Mutations in a minibinder against human C11orf68

The target is human UPF0696 protein C11orf68: EDGFTAEHLAAEAMAADMDPWLVFDARTTPATELDAWLAKYPPSQVTRYGDPGSPNSEPVGWIAVYGQGYSPNSGDVQGLQAAWEALQTSGRPITPGTLRQLAITHHVLSGKWLMHLAPGFKLDHAWAGIARAVVEGQLQVAKVSPRAKEGGRQVICVYTDDFTDRLGVLEADSAIRAAGIKCLLTYKPDVYTYLGIYRANRWHLCPTLYESRFQLGGSARGSRVLDRANNVELT

The starting design is a 92-residue minibinder: SITIRIEIRKGDRTWYFYWRVDDPERLRMMLRLILRWLRYFKQDEVTIEIVADSPEEAREFAEILRELFEELGFKDVTIRVEGDHVEVTGTL

Folding the sequences together gives this model.
């Protein structure tokens, strides 16, 4: 039974990506409309499939906010995947450096800070803070999962445009903390997702590049960030 | 392990998915789940590409995909099998 859980999750993730998204797009919508939009579509009340009594009557895969500087660019994903297939048949070793180089070569450089929160006020408040940071330009793009029927934890994803730009990733962590977020954050480059590399993989790669832990009073950033690949504290 | 790539087109939008699955039975279950959902999505075109662990396994998946596409009512179904590789394309 455990062997089919990952397959169900993959199919559900595919469906969420393809279903309609609820989007506040700062490039086309005045910032003064954000508070009303947040009140209408709190993530703890927007249901995945449009349950009765929800603000949405149709399925929602993700709730998203796009900043004024948002420029969608996934890079050369098909070329990345082709190169990955060729590499696997080449006999050359697969390491984190291999994935980094593939991502650079094919310009698939985005990544995301992730946080998991239970439905309710805490989630809705965290999302509102993130959404405001995006509209104000401290962050570029964020999304949050809608409420599942089972009521499990939801995820907020805060994107950065280049996981190899360590300063930029750390600046995003700081902006998240400035929005009042105190929970554990993990950072995952999108290259791992596009190549289907999850935690349990045959190369023993770790898709989580960074961890950020809130730190009261001890750091100018308000957090401690660990580089998971090298087991080195960055802050 | 078995590689699966799915490309789905609807209007101006195209989606790309890529997974590795270490067990053929897990891939069969995954394909059933995805294709049942695709019946309701009303996409224009679906391409599924599998790189199997052997030519025999590739042919087995080609047969599975043919049956599933037929059940769902896909038209203009094209199936290519070359060695370990299978590619199936269909439209609705």
């Amino acid at each position: 039974e455990d062997g089919f859980t990952a397959e169900h999750l993959a199919a559900e993730a595919m469906a969420a990506d393809m279903d309609p998204w609820l989007v506040f797009d700062a490039r086309t919508t005045p910032a003064t409309e954000l508070d009303a939009w947040l009140a209408k579509y709190p993530p703890s009340q927007v249901t995945r499939y449009g349950d009765p009594g929800s603000p949405n009557s149709e399925p929602v895969g993700w709730i998203a906010v796009y900043g004024q500087g948002y420029s969608p660019n996934s890079g050369d994903v098909q070329g990345l995947q082709a190169a990955w297939e060729a590499l696997q048949t080449s006999g050359r070793p697969i390491t984190p450096g291999t994935l980094r180089q593939l991502a650079i070569t094919h310009h698939v450089l985005s990544g995301k800070w992730l946080m998991h929160l239970a439905p309710g006020f805490k989630l809705d408040h965290a999302w509102a803070g993130i959404a405001r940071a995006v509209v104000e330009g401290q962050l570029q793009v964020a999304k949050v999962s809608p409420r599942a029927k089972e009521g499990g934890r939801q995820v907020i994803c805060v994107y950065t445009d280049d996981f190899t730009d360590r300063l930029g990733v750390l600046e995003a962590d700081s902006a998240i903390r400035a929005a009042g977020i105190k929970c554990l954050l993990t950072y995952k480059p999108d290259v791992y997702t596009y190549l289907g590399i999850y935690r349990a993989n045959r190369w023993h790669l770790c898709p989580t590049l960074y961890e950020s832990r809130f730190q009261l009073g001890g750091s100018a950033r308000g957090s401690r960030v660990l580089d998971r690949a090298n087991n080195v504290e960055l802050t | 392990s078995i590689t699966i790539r799915i490309e789905i087109r609807k209007g101006d939008r195209t989606w790309y998915f890529y997974w590795r699955v270490d067990d053929p039975e897990r891939l069969r279950m995954m394909l059933r789940l995805i294709l049942r959902w695709l019946r309701y999505f009303k996409q224009d075109e679906v391409t599924i590409e599998i790189v199997a662990d052997s030519p025999e396994e590739a042919r087995e998946f080609a047969e599975i995909l043919r049956e599933l596409f037929e059940e769902l009512g896909f038209k203009d179904v094209t199936i290519r099998v070359e060695g370990d590789h299978v590619e199936v394309t269909g439209t609705l």

The site is largely helical. One stretch of the target presents Glu7 and His8, the small Ala10 and Ala11, and the nonpolar Met14 and Met18. A second part includes the target's Gln81, Trp84 and Glu85, along with Leu195 and a loop bearing Arg202 and Trp203. The binder faces this site mainly with its first helix and second strand.

All structures and binding outcomes here are computed rather than measured. Each mutant is compared with the parent sequence, meaning the best design so far.

1. What does M30W, in the binder's first helix, do to binding? Prediction: binding is essentially unchanged, and the parent sequence stays. Met30 rests against the target's Glu7. Trp30 keeps that contact, adds a hydrogen bond to the Glu7 backbone and reaches the target's Ala10. Losses elsewhere, such as binder Ile8 leaving target Met14, may offset these additions.

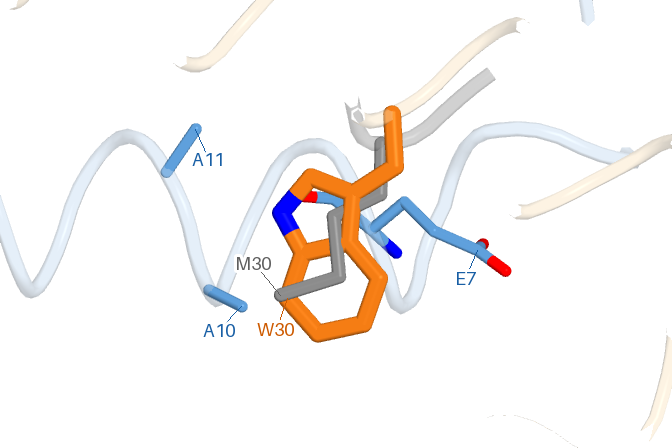
M30W near target Glu7, Ala10 and Ala11, with the old side chain in gray, the new one in orange and target residues in blue. Each close-up shows one of several predicted models, with close polar atoms joined by dashes; some don't hold up in repeat predictions, and the text doesn't count them.

2. What if R20Q, in the second strand, is paired with M30N? Prediction: the pair weakens binding and is set aside. Gln20 keeps the contacts of Arg20 with target Gln88 and Trp203, but loses the salt bridge to target Glu85. Asn30 forms hydrogen bonds with target Thr5 and His8, while binder Ile34 comes away from target Ala11 and Met14. The new polar contacts may not repay the lost packing and salt bridge, though the effects of the two mutations cannot be separated.

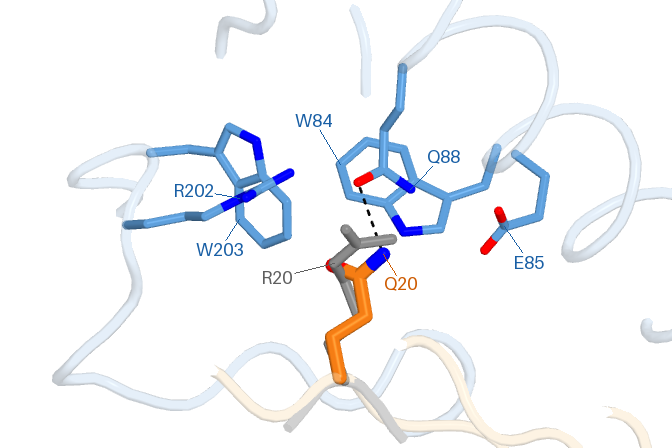
R20Q with target Trp84, Glu85, Gln88, Arg202 and Trp203.

3. Does it matter when R26S shortens a charged side chain in the first helix? Prediction: the mutation is harmless but brings no clear gain, so Arg26 stays. The arginine lies against target Gly3 and Glu7, whereas serine reaches only Glu7. A long, positive side chain therefore seems dispensable here, at least in this background.

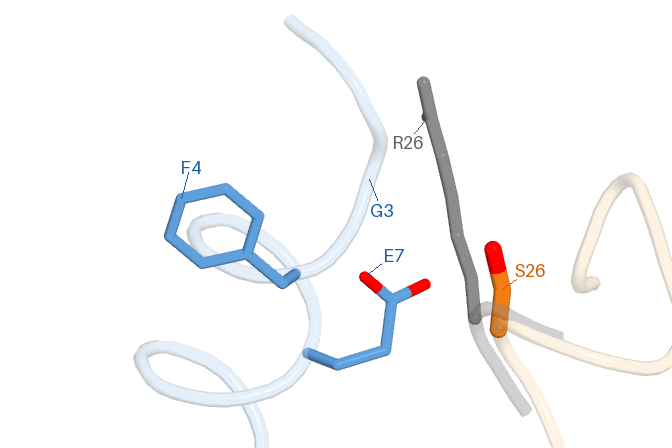
R26S beside target Gly3, Phe4 and Glu7.

4. How does the combination of R20T and M30F fare? Prediction: affinity is higher, and this mutant becomes the parent sequence. Thr20 gives up the bonds to target Glu85 and Gln88 and only grazes Trp203, but it also removes a positive charge close to target Arg202. Phe30 extends the methionine's contact with target Glu7 to Ala10 and Ala11, whose small side chains can leave room for a flat ring. Less repulsion, better packing or both could be responsible.

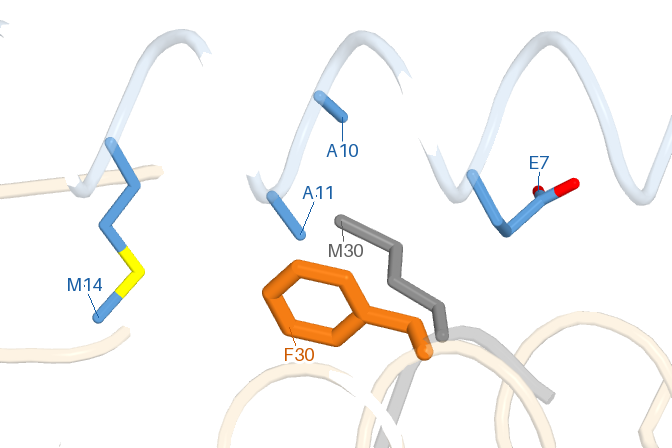
M30F with target Glu7, Ala10, Ala11 and Met14.

5. What follows from Y18H together with T20R, both in the second strand? Prediction: binding is greatly reduced, and the mutations are dropped. In the parent sequence, Tyr18 lies among target Gln81, Trp84, Glu85 and Leu195. Histidine is smaller and may fill that space poorly, while Arg20 brings back a positive charge. The mutant cannot be placed reliably on the target, so there are no new contacts to test this explanation.

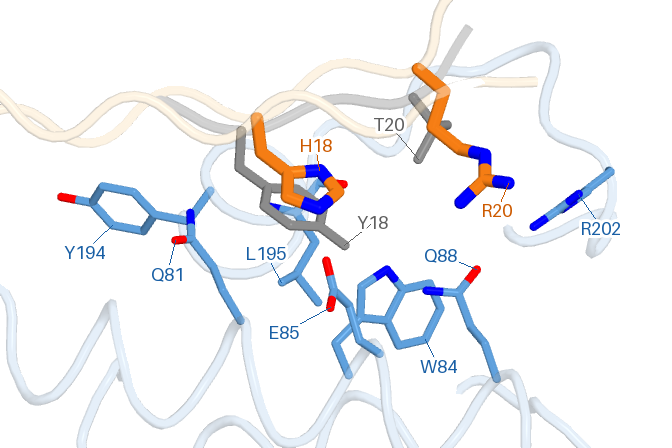
Y18H and T20R with target residues including Gln81, Trp84, Glu85 and Arg202.

6. And if T20R comes with Y18F instead? Prediction: affinity is lower, so the parent sequence stands. The binder sits differently, with Phe18 away from the tyrosine's partners and just brushing target Tyr49. Arg20 also lies against Tyr49 and makes backbone hydrogen bonds with it. The tyrosine hydroxyl may help set the binder's orientation, but the accompanying arginine prevents a firm conclusion.

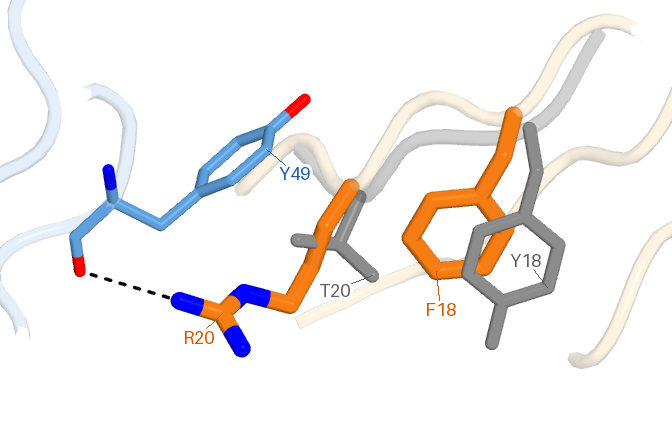
Y18F and T20R near target Tyr49, with the old binder laid onto the new pose.

7. What happens with F17M, also in the second strand, plus T20R? Prediction: these mutations destabilize the complex, and neither is kept. Phe17 covers target Met14, Asp17 and Met18. In the mutant's different binding arrangement, Met17 meets target Ala11 and Arg20 again turns to target Tyr49. A broad ring may suit the methionine patch better than a flexible chain, although Arg20 could also drive the rearrangement.

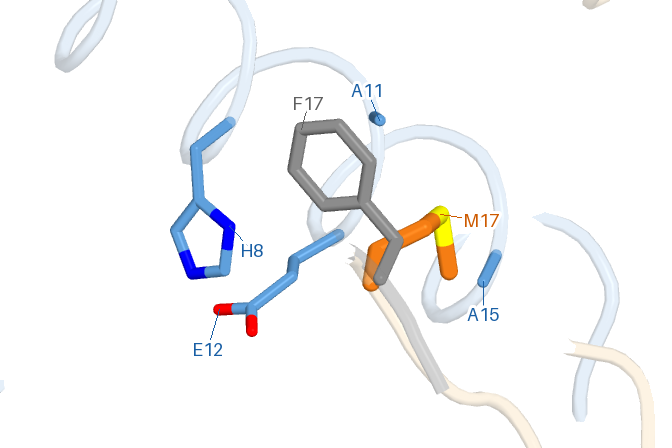
F17M with target His8, Ala11, Glu12 and Ala15, the old binder overlaid on the new pose.

8. How does the binder respond to T20R with L33P, in the first helix? Prediction: the pair is very harmful to binding and is discarded. Leu33 normally touches target Glu7, His8 and Ala11, but no dependable arrangement emerges for the mutant. Proline lacks the backbone hydrogen that a helix uses for bonding, so it plausibly distorts this one. Since T20R is not tested alone, its share is unknown.

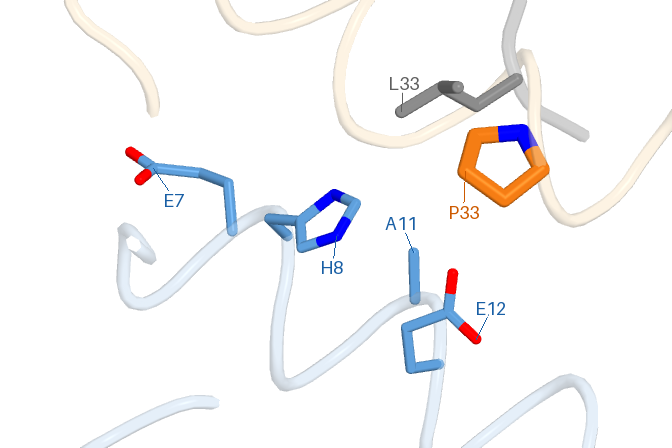
L33P beside target Glu7, His8, Ala11 and Glu12.

9. What should we expect from Q43V, in a binder loop? Prediction: binding is greatly improved, and Val43 joins the parent sequence. Gln43 has no stable contact with the target, and valine only skims target Met18, too little to explain so large an effect. Elsewhere, binder Ser1 meets target Trp203, binder Thr3 meets target Glu85, and binder Thr20 gains a hydrogen bond to target Trp84. The valine may act indirectly, through the binder's shape or seating.

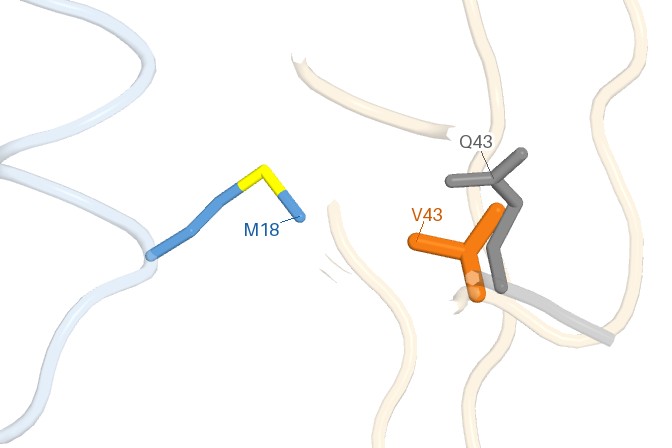
Q43V near target Met18, with the old binder superimposed on the new pose.

10. What does exchanging one ring for another through F30H do? Prediction: it sharply weakens binding, so Phe30 remains. Phenylalanine rests on target Glu7 and Ala10. Histidine keeps Glu7 but trades Ala10 for a hydrogen bond and packing with target His8. The binder shifts, and its Phe17 loses target Met18. Asn30 also bonds to His8 in mutant 2, which suggests that polar residues here draw the helix away from a more favorable position.

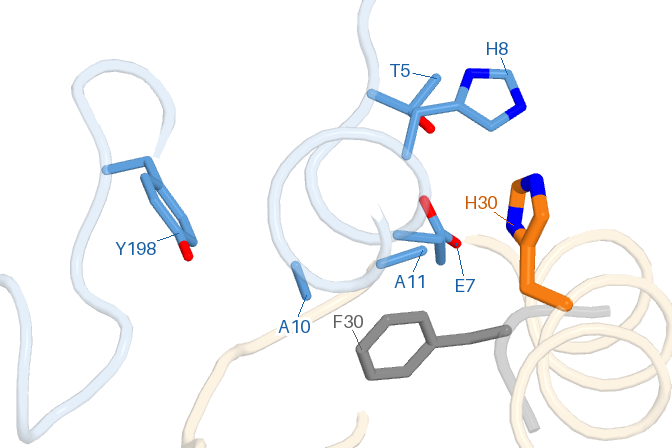
F30H with target residues including Glu7, His8, Ala10 and Ala11.

11. How does V51R, in the third strand, affect the complex? Prediction: it stabilizes the complex and is carried forward. Val51 scarcely reaches target Glu85, whereas the longer arginine lies against it. A positive charge probably suits this acidic neighbor, although no salt bridge appears. Binder Trp37 also exchanges target Met18 for Ala11 and Tyr49, so the benefit may not be wholly local.

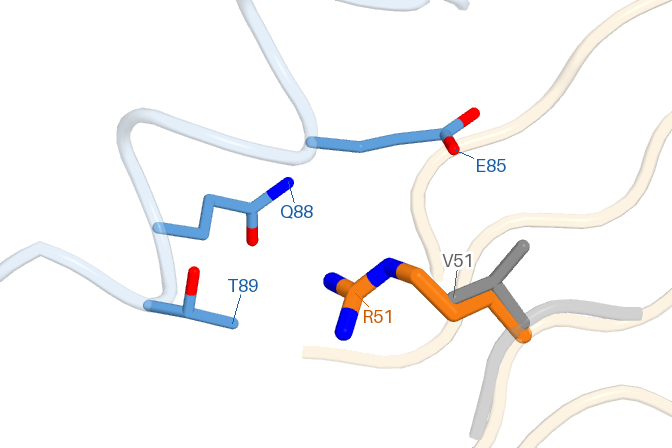
V51R beside target Glu85, Gln88 and Thr89.

12. What is the effect of W15M, in the second strand? Prediction: affinity is much lower, and Trp15 is retained. Tryptophan sits against target Met18, and methionine touches both Met18 and target Asp17. The binder shifts, however, and its Ser1, Thr3 and Arg5 lose contacts with target Trp203, Glu85 and Gln81, respectively. The large, rigid ring may help hold the whole interface in register.

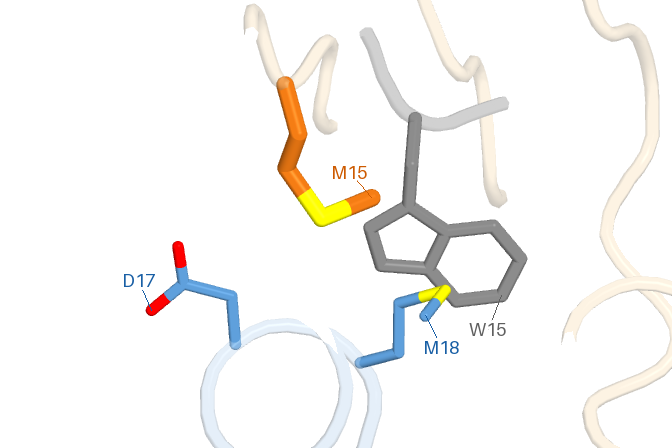
W15M next to target Asp17 and Met18.

13. What comes of enlarging a first-helix side chain with L38W? Prediction: the mutation strongly destabilizes the complex and is left behind. Leu38 touches both Met14 and Met18 of the target, while Trp38 keeps only Met14. Along the helix, binder Trp37 loses that same Met14, and binder Met29 loses target Phe4 and Glu7. The extra bulk probably disturbs how the helix lies, despite some new contacts elsewhere.

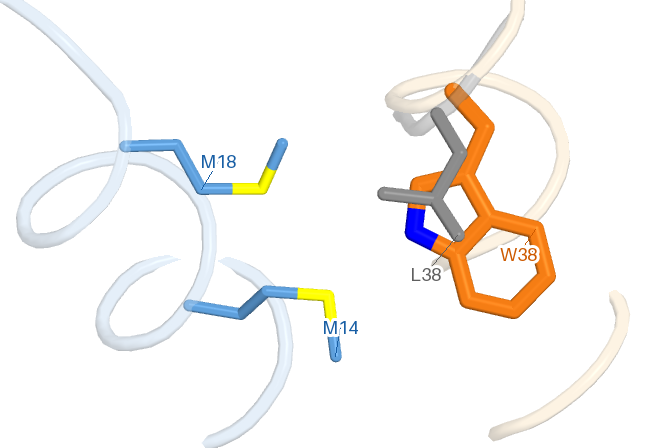
L38W with target Met14 and Met18.

14. What if T20F puts an aromatic ring in the second strand? Prediction: binding is much reduced, so the parent sequence keeps Thr20. In that sequence, threonine nestles against target Trp84 and Trp203, forms hydrogen bonds with Trp84 and the backbone of target Leu195, and pairs its own backbone with that of target Gly196. Phe20 replaces all this with packing against target Arg202. It lacks a hydroxyl and is probably too large to let the backbones approach.

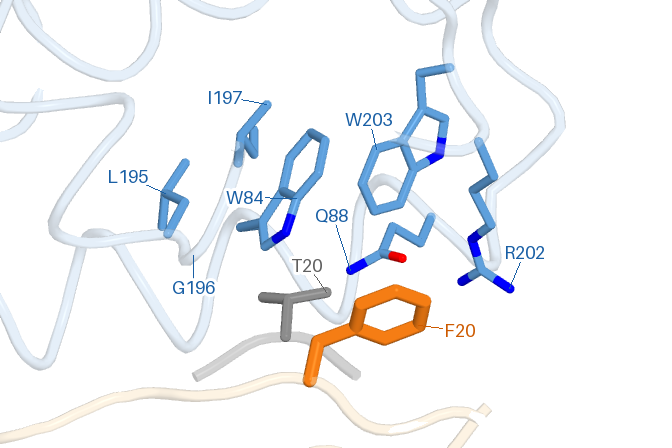
T20F with target residues including Trp84, Leu195, Gly196, Arg202 and Trp203.

The best design carries R20T, M30F, Q43V and V51R. Its interface is modelled with confidence, and its predicted binding is greatly improved over the start. Its sequence is: SITIRIEIRKGDRTWYFYWTVDDPERLRMFLRLILRWLRYFKVDEVTIEIRADSPEEAREFAEILRELFEELGFKDVTIRVEGDHVEVTGTL

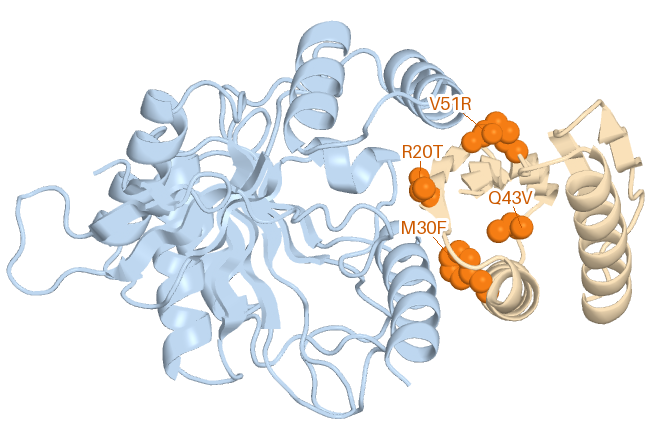
The final complex, with the target in pale blue, the binder in pale orange and side chains that differ from the start as orange spheres.

What, then, does this target want from a binder? The predictions favor well-fitted nonpolar cover for target Met14 and Met18, supplied by binder residues including Trp15, Phe17 and Leu38, with binder Phe30 beside target Glu7 and Ala10. Around target Trp84 and Glu85, they favor a binder with tyrosine at 18, a small hydrogen-bonding threonine at 20 and arginine at 51. They also strongly favor binder Val43, for reasons its direct contact leaves unclear.

They argue against a polar residue at binder position 30, methionine at 15, and bulky rings at 20 or 38. Replacing binder Phe17 or Tyr18, or putting proline at 33, also looks unfavorable, though each is tested only alongside T20R.